# Fitting a helical minibinder to AllS

How can a small protein cover a row of oily side chains while also satisfying the polar groups scattered among them? That was the problem posed by this site on AllS, an HTH-type transcriptional activator from Pseudomonadota. Its largely helical surface mixed leucines and aromatic rings with serines, acids and arginines. Every structure and effect described here came from computational prediction, and none was confirmed by experiment.

The target sequence, possibly a single domain of the protein, was: MASWEGMQEFTAVADCGSFTRAARRLGISIAQVSRQVGQLEERLGARLLYRTTRQLSLTEAGELYLAHCRQLLESLADASRRCRNCRLRRRDN

The starting design, a three-helix binder of 92 residues, was: SEEELEALEEEREALIAKLKAKLGKFLQIFVKLVKEYAKLSKGMSPEERKKERQSILEARAKEVAKDKKLAALIEAVEEAEEAVEEAEEELQ

The predicted pose of the binder on its target:
């Protein structure tokens, strides 16, 4: 759905602390990551990232949005992780 | 059988798609909350703003936890994941 567009890109940028590393992790161009994040910010009516420094940092809106995205994504990951944890029992997957 | 595993994987993926759609609705509602937070937080100290963000997230987690259709989808996905895992183990 439209509400998910840009969420993966934004989350990856926040996780990696870098547009370059996020693009590499997602297998897409840096330009596409930047465009998707910008489109998400436009839909929210709020900046999620400060882009004026070398070090990437989140705005307060960015922190709020990221935390909620992680809550939702964790629901999906918990279902898969729970099954994998039962099978693997070991710390690595 | 490999045919059984493939059918279980298809069911798992269909359920995951339904789960994603349901979670997307919560994310869509949250867009409005982000906008409201930006307005309401003006004039607050940094510590007050942090508390407000935590309060918003706690309230949203509660609303997510109360959704019985979401809970049923999570359970269904968990069951489908277990079925796939069991079928994979039988093929090894």
């Amino acid at each position: 759905m439209a509400s998910w567009e840009g969420m993966q890109e934004f989350t990856a940028v926040a996780d990696c602390g870098s547009f370059t590393r996020a693009a590499r992790r997602l297998g897409i161009s840096i330009a596409q990551v930047s465009r998707q994040v910008g489109q998400l910010e436009e839909r929210l009516g709020a900046r999620l990232l400060y882009r004026t420094t070398r070090q990437l940092s989140l705005t307060e809106a960015g922190e709020l949005y990221l935390a909620h995205c992680r809550q939702l994504l964790e629901s999906l990951a918990d279902a898969s992780r729970r099954c994998r944890n039962c099978r693997l029992r070991r710390r690595d997957n | 059988s490999e045919e059984e595993l493939e059918a279980l994987e298809e069911e798992r993926e269909a359920l995951i798609a339904k789960l994603k759609a349901k979670l997307g609705k919560f994310l869509q509602i949250f867009v409005k909350l982000v906008k409201e937070y930006a307005k309401l937080s003006k004039g607050m100290s940094p510590e007050e703003r942090k508390k407000e963000r935590q309060s918003i997230l706690e309230a949203r987690a509660k609303e997510v936890a109360k959704d019985k259709k979401l809970a049923a989808l999570i359970e269904a996905v968990e069951e489908a994941e277990e079925a796939v895992e069991e079928a994979e183990e039988e093929l090894q």

In the starting model, binder helix 1 ran across target Trp4, Leu44, Tyr65, Leu72 and Leu76. Helix 2 lay against target Leu64 and the acids beside it, and helix 3 covered the region around target Ala79. Each mutant was compared with the parent sequence, meaning the best design up to that point. Edits always refer to the binder.

## The target's Trp4 patch and Ser75 edge

We began in helix 1 with p.Lys20Tyr+p.Gln28Tyr+p.Lys35Trp, which ranked far worse. In the parent, Lys20 had made a backbone hydrogen bond to target Trp4 and touched Leu76, while Gln28 rested on target Ser3 and Lys35 on target Leu44. With aromatic rings at all three positions, the model could not place the binder reliably. Crowding was plausible, but no single edit could be blamed.

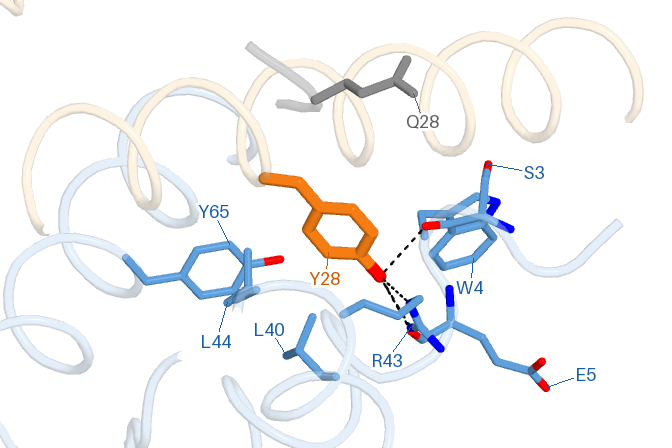
The p.Gln28Tyr edit near target Ser3, Trp4 and Leu44, with the old side chain gray, the new one orange and target residues blue, as in all the close-ups. The close-ups each come from a single predicted structure, whose polar contacts are dashed; a bond that most other predictions lack is treated as absent in the text.

In helix 3, p.Ile74Lys ranked better. Isoleucine had only grazed target Ser75, whereas lysine hydrogen-bonded to it and lay against Ala79. Binder Leu57 also gained a backbone hydrogen bond to target Gln71. Lysine probably suited this edge because its flexible carbon chain could cover an alanine while its amine reached a hydroxyl. This mutant became the parent sequence.

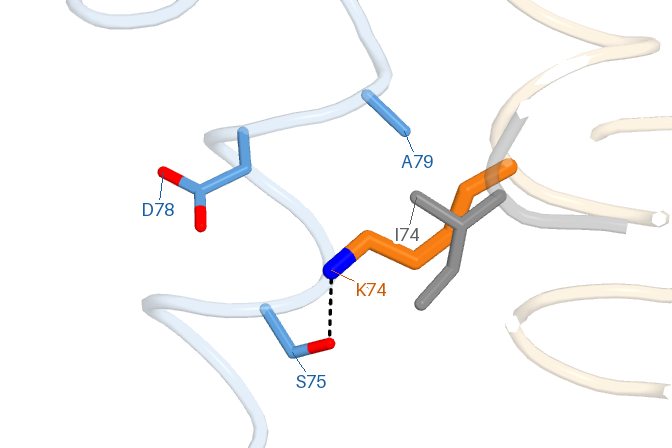
The p.Ile74Lys edit beside target Ser75, Asp78 and Ala79.

Next came p.Leu19Tyr+p.Leu23Lys+p.Glu85Tyr, predicted to be very harmful. Both binder leucines had leaned on target Leu76, and Leu23 on Trp4 too, while Glu85 had no stable partner in this parent. The mutant had no dependable binding arrangement. Burying a lysine charge among nonpolar groups is costly and may have contributed, although the two tyrosines were also suspects.

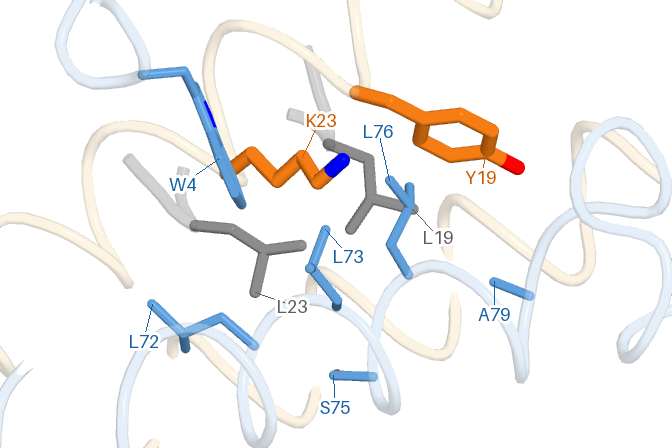
The p.Leu23Lys and p.Leu19Tyr edits near target Trp4, Leu72 and Leu76, with the mutant laid onto the earlier design's pose.

With p.Lys74Asn, the design ranked worse. Asparagine kept neither the hydrogen bond to target Ser75 nor the contact with Ala79, and binder Glu81 came away from target Ser80. Polarity alone was apparently not enough, presumably because this amide was too short to span the gap.

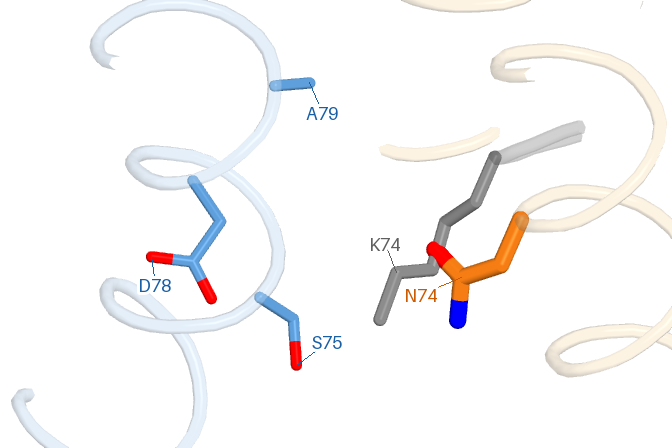
The p.Lys74Asn edit opposite target Ser75, Asp78 and Ala79.

## The target surface from Leu44 to His68

The combination p.Val31Leu+p.Tyr37Gln+p.Glu82Asp was predicted to be harmful. Leu31 added target Tyr65 to the valine's contact with Leu44, and Asp82, at a previously unengaged position, formed a salt bridge with target Arg81. However, Gln37 gave up both the tyrosine's hydrogen bond to target Glu60 and its cover of Leu64. Among other shifts, binder Phe26 left target Leu72 and binder Leu27 left Trp4. The losses seemed to outweigh the gains, though the edits could not be separated.

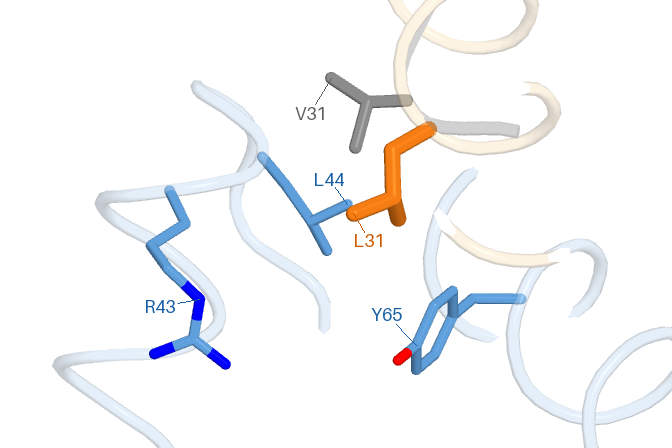
The p.Val31Leu edit near target Arg43, Leu44 and Tyr65.

The mutant p.Leu15Ala+p.Gln28Glu+p.Arg60Phe ranked worse than the parent sequence. Position 15 had no lasting target contact either way. Glu28 still touched target Ser3 but lacked the hydrogen bond that glutamine made in this parent, and Phe60 lay against target His68 as arginine had. Binder Val34 reached target Leu64, while the bond from binder Leu57 to target Gln71 disappeared. These small shifts did not identify a culprit.

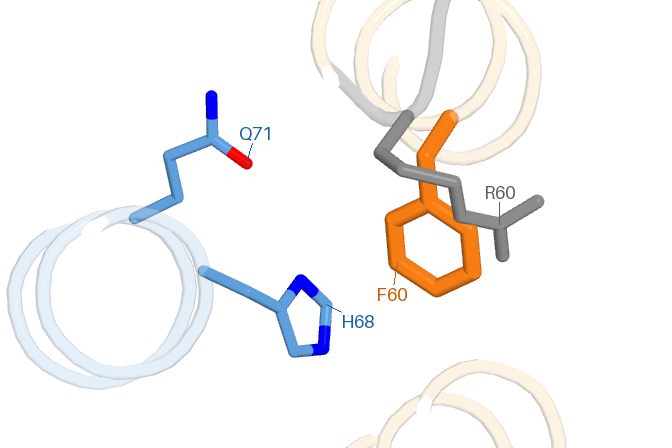
The p.Arg60Phe edit beside target His68 and Gln71.

## Around target Ser75, Leu76 and Ala79

Then p.Glu13Lys+p.Lys74Arg+p.Val77Glu ranked worse. Position 13 remained unengaged. Arg74 only brushed target Ser75, without lysine's hydrogen bond or its contact with Ala79, and Glu77 put a charge against that alanine where valine had been. Binder Glu78 gained a salt bridge with target Arg82 but left Ala79, and binder Glu81 moved from target Ser80 to Cys83. Arginine had not reproduced lysine's contacts, though the neighboring glutamate may have shared responsibility.

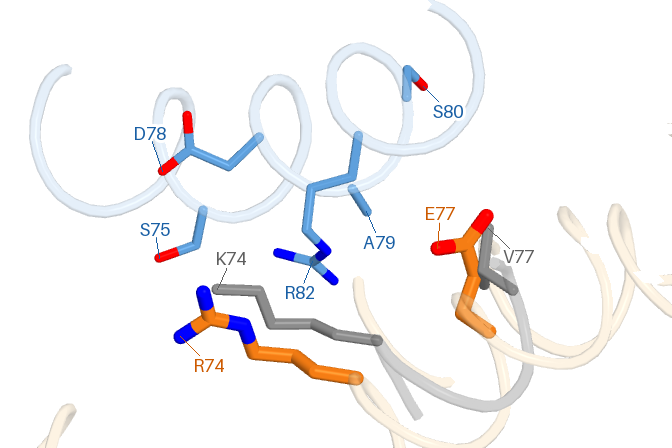
The p.Lys74Arg and p.Val77Glu edits near target Ser75, Ala79 and Arg82.

The single edit p.Lys74Phe was predicted to be strongly harmful. The ring kept the contact with target Ala79 but could not hydrogen-bond to Ser75. Since the original isoleucine had also lacked that bond, its loss probably did not explain the whole drop. A rigid, bulky ring may simply have fitted this polar edge poorly.

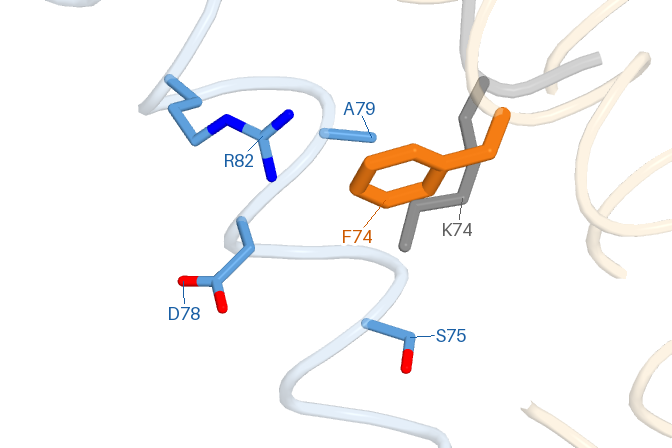
The p.Lys74Phe edit near target Ser75, Asp78, Ala79 and Arg82.

Back in helix 1, p.Leu23Trp ranked far worse. Leucine had nestled against target Trp4 and Leu76, and with tryptophan the model found no convincing complex. Together with the earlier Lys23 mutant, this suggested a snug space that needed a nonpolar side chain of moderate size.

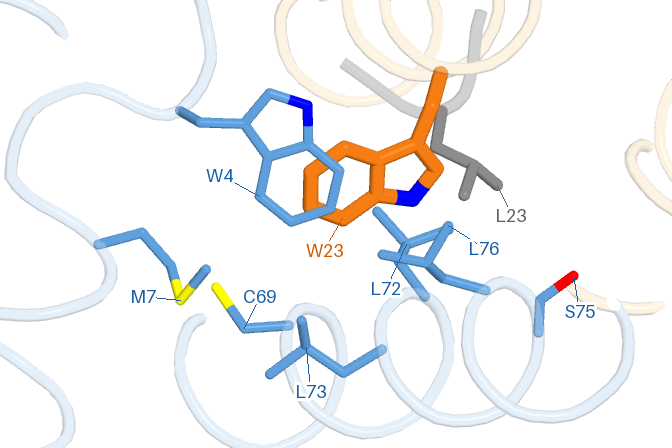
The p.Leu23Trp edit among target Trp4, Leu72 and Leu76, with the mutant superimposed on the earlier design's pose.

## From target Trp4 and Leu72 to Glu60

For p.Arg12Gln+p.Glu13Ser+p.Leu27Gly, the predicted effect was harmful. Gln12 removed a positive charge from the vicinity of target Arg82, and position 13 again had no steady partner. Leu27 had rested on target Trp4, Tyr65 and Leu72, whereas glycine only skimmed Met7, His68 and Leu72. Binder Phe26 also lost target Leu72, and binder Arg60 lost His68. Glycine leaves a cavity and tends to loosen helices, so it was the likeliest cause, though it was not tested alone.

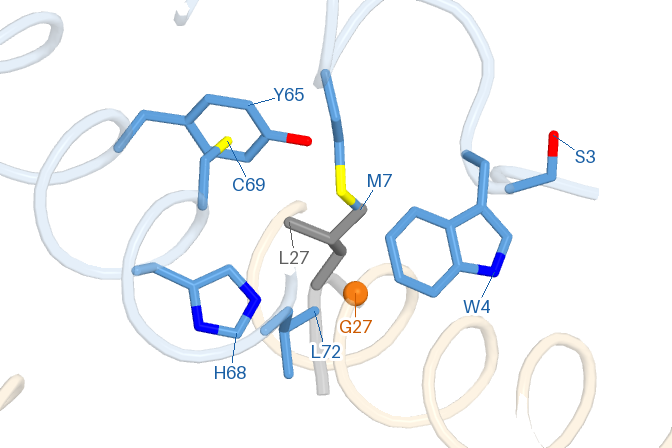
The p.Leu27Gly edit facing target Trp4, Met7, Tyr65 and Leu72.

On its own, p.Gln28Tyr was predicted to be harmless, ranking about level with the parent sequence, which we kept. Glutamine's hydrogen bond and close contact with target Ser3 gave way to a glancing touch, so that interaction appeared dispensable. This also pointed to Tyr20, Trp35 or the combination as the trouble in the first mutant, although the parent had since changed.

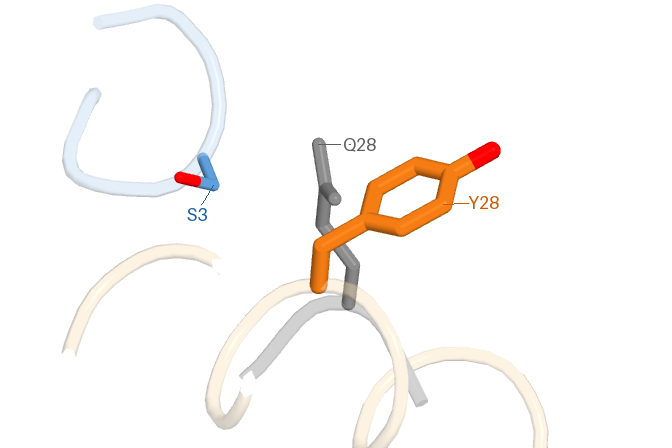
The p.Gln28Tyr edit next to target Ser3.

The p.Phe26Arg mutant ranked worse. In this parent, phenylalanine had covered target Leu72, while arginine made only a faint contact with His68. A leucine offers no partner for a charge, and losing its nonpolar cover probably accounted for the decline.

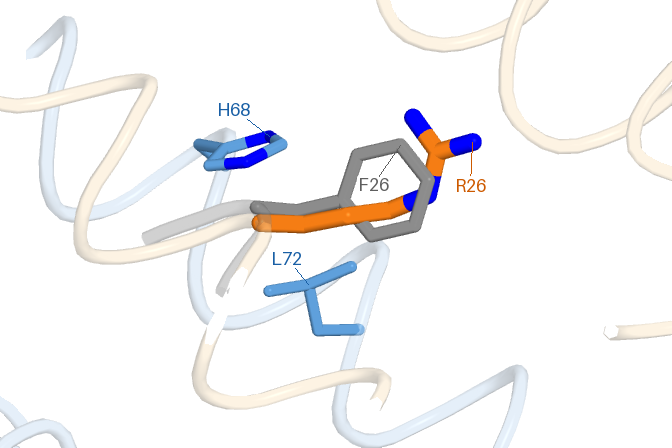
The p.Phe26Arg edit near target His68 and Leu72.

In helix 2, p.Arg53Met was predicted to be harmful. Arginine had lain against target Glu60 and Leu64 while forming salt bridges with Glu60 and Glu63. Methionine touched all three but could not pair with the acids. Filling the space thus seemed insufficient without the positive charge.

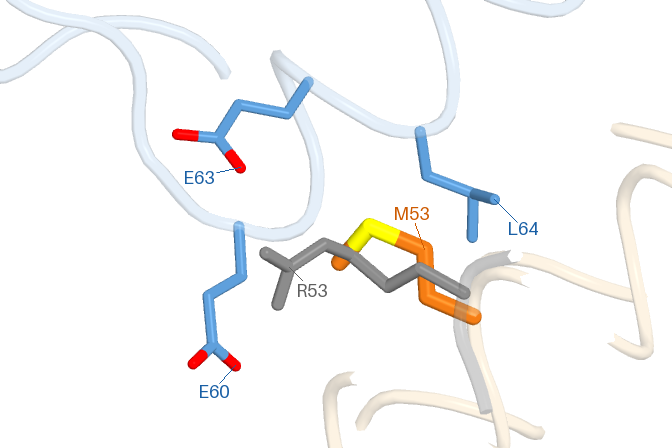
The p.Arg53Met edit against target Glu60, Glu63 and Leu64.

## Around target Leu64, Tyr65 and His68

We then came to p.Phe30Ala+p.Leu33Gln+p.Glu78Gln, which ranked better. Phe30 had contacted target Leu64, Tyr65 and His68, and alanine kept only His68. Yet binder Val34, a helical turn away, now settled onto target Ala61, Leu64 and Tyr65, perhaps because removing the ring let the helix approach. Gln33 lightly touched target His68, where leucine had no regular contact. Gln78 stayed on target Ala79 and added a hydrogen bond to the backbone of Asp78, as an amide donor can and a carboxylate cannot. No edit could be credited individually, and all three entered the parent sequence.

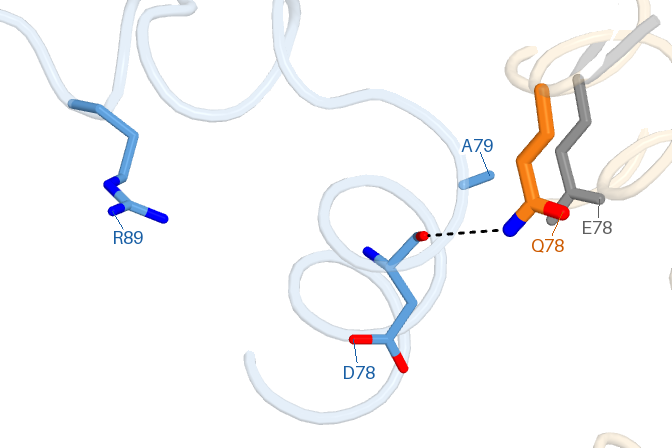
The p.Glu78Gln edit near target Asp78, Ala79 and Arg89.

Against that parent, p.Glu9Lys+p.Val34Lys+p.Gln78Glu ranked far worse. Glu9 had no stable target partner, Val34 had sat among target Leu44, Ala61, Leu64 and Tyr65, and Gln78 had bonded to the backbone of target Asp78. The mutant could not be positioned with any confidence. Because earlier parents had accommodated Glu78, a long, charged lysine in the valine's nonpolar pocket was the most plausible explanation.

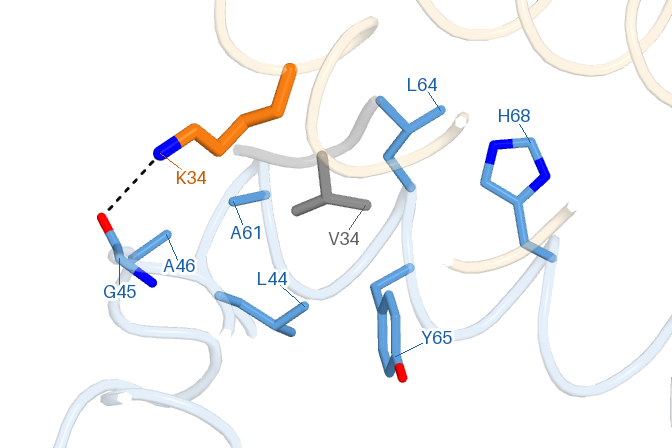
The p.Val34Lys edit among target Leu44, Ala61, Leu64 and Tyr65.

Made alone, p.Arg60Phe was predicted to be helpful. Arginine had rested on target His68, and the ring extended that contact to Gln71 and Leu72, probably covering this partly nonpolar surface more fully. Binder Gln33 gained a hydrogen bond to target His68 and binder Glu81 reached target Arg82, while binder Val34 released Ala61. The same edit had appeared in a mutant that ranked worse, but with other companions and with Phe30 still present, so either difference might have mattered. Phe60 was carried forward.

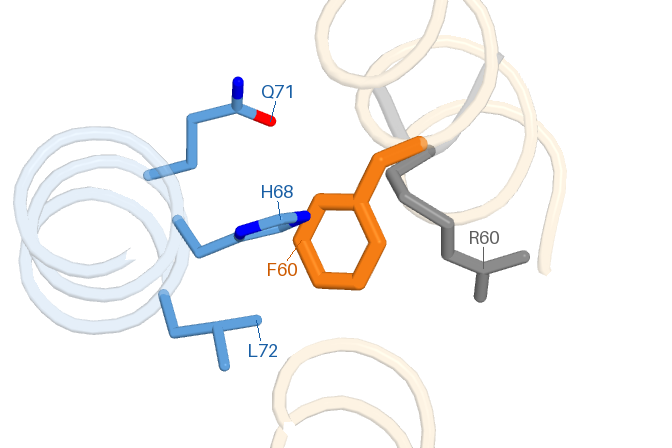
The p.Arg60Phe edit against target His68, Gln71 and Leu72.

## The interface as a whole

That mutant was the best overall. It carried p.Phe30Ala+p.Leu33Gln+p.Arg60Phe+p.Ile74Lys+p.Glu78Gln, ranked far better than the starting design and had a confidently predicted interface.

Its sequence was: SEEELEALEEEREALIAKLKAKLGKFLQIAVKQVKEYAKLSKGMSPEERKKERQSILEAFAKEVAKDKKLAALKEAVQEAEEAVEEAEEELQ

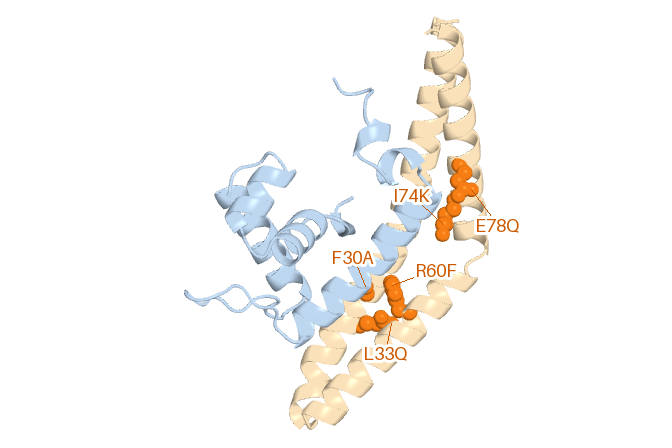
The whole final complex, with the target pale blue, the binder pale orange and side chains that differ from the start shown as orange spheres.

So what did this target want? The predictions favored a close-fitting nonpolar center. Binder Leu23 and Leu27, flanked by Leu19 and Phe26, covered target Trp4, Leu72 and Leu76. Binder Val34 fitted against target Leu44, Leu64 and Tyr65, and binder Phe60 spanned target His68 to Leu72. A small residue at binder position 30 and glutamines at 33 and 78 were favored as a set.

At the edges, the predictions favored polar side chains with the right reach. Binder Arg53 paired with target Glu60 and Glu63, supported at Glu60 by binder Tyr37 and Arg49. Binder Lys74 hydrogen-bonded to target Ser75 and, in the final model, formed a salt bridge with Asp78.

The predictions argued against tryptophan at binder position 23, arginine at 26, methionine at 53, and asparagine or phenylalanine at 74. Less directly, since they came with other edits, they discouraged lysine at 23 or 34, glycine at 27 and glutamine at 37. The best-ranked design kept charges out of the nonpolar pockets and placed them at the rim, within reach of a partner.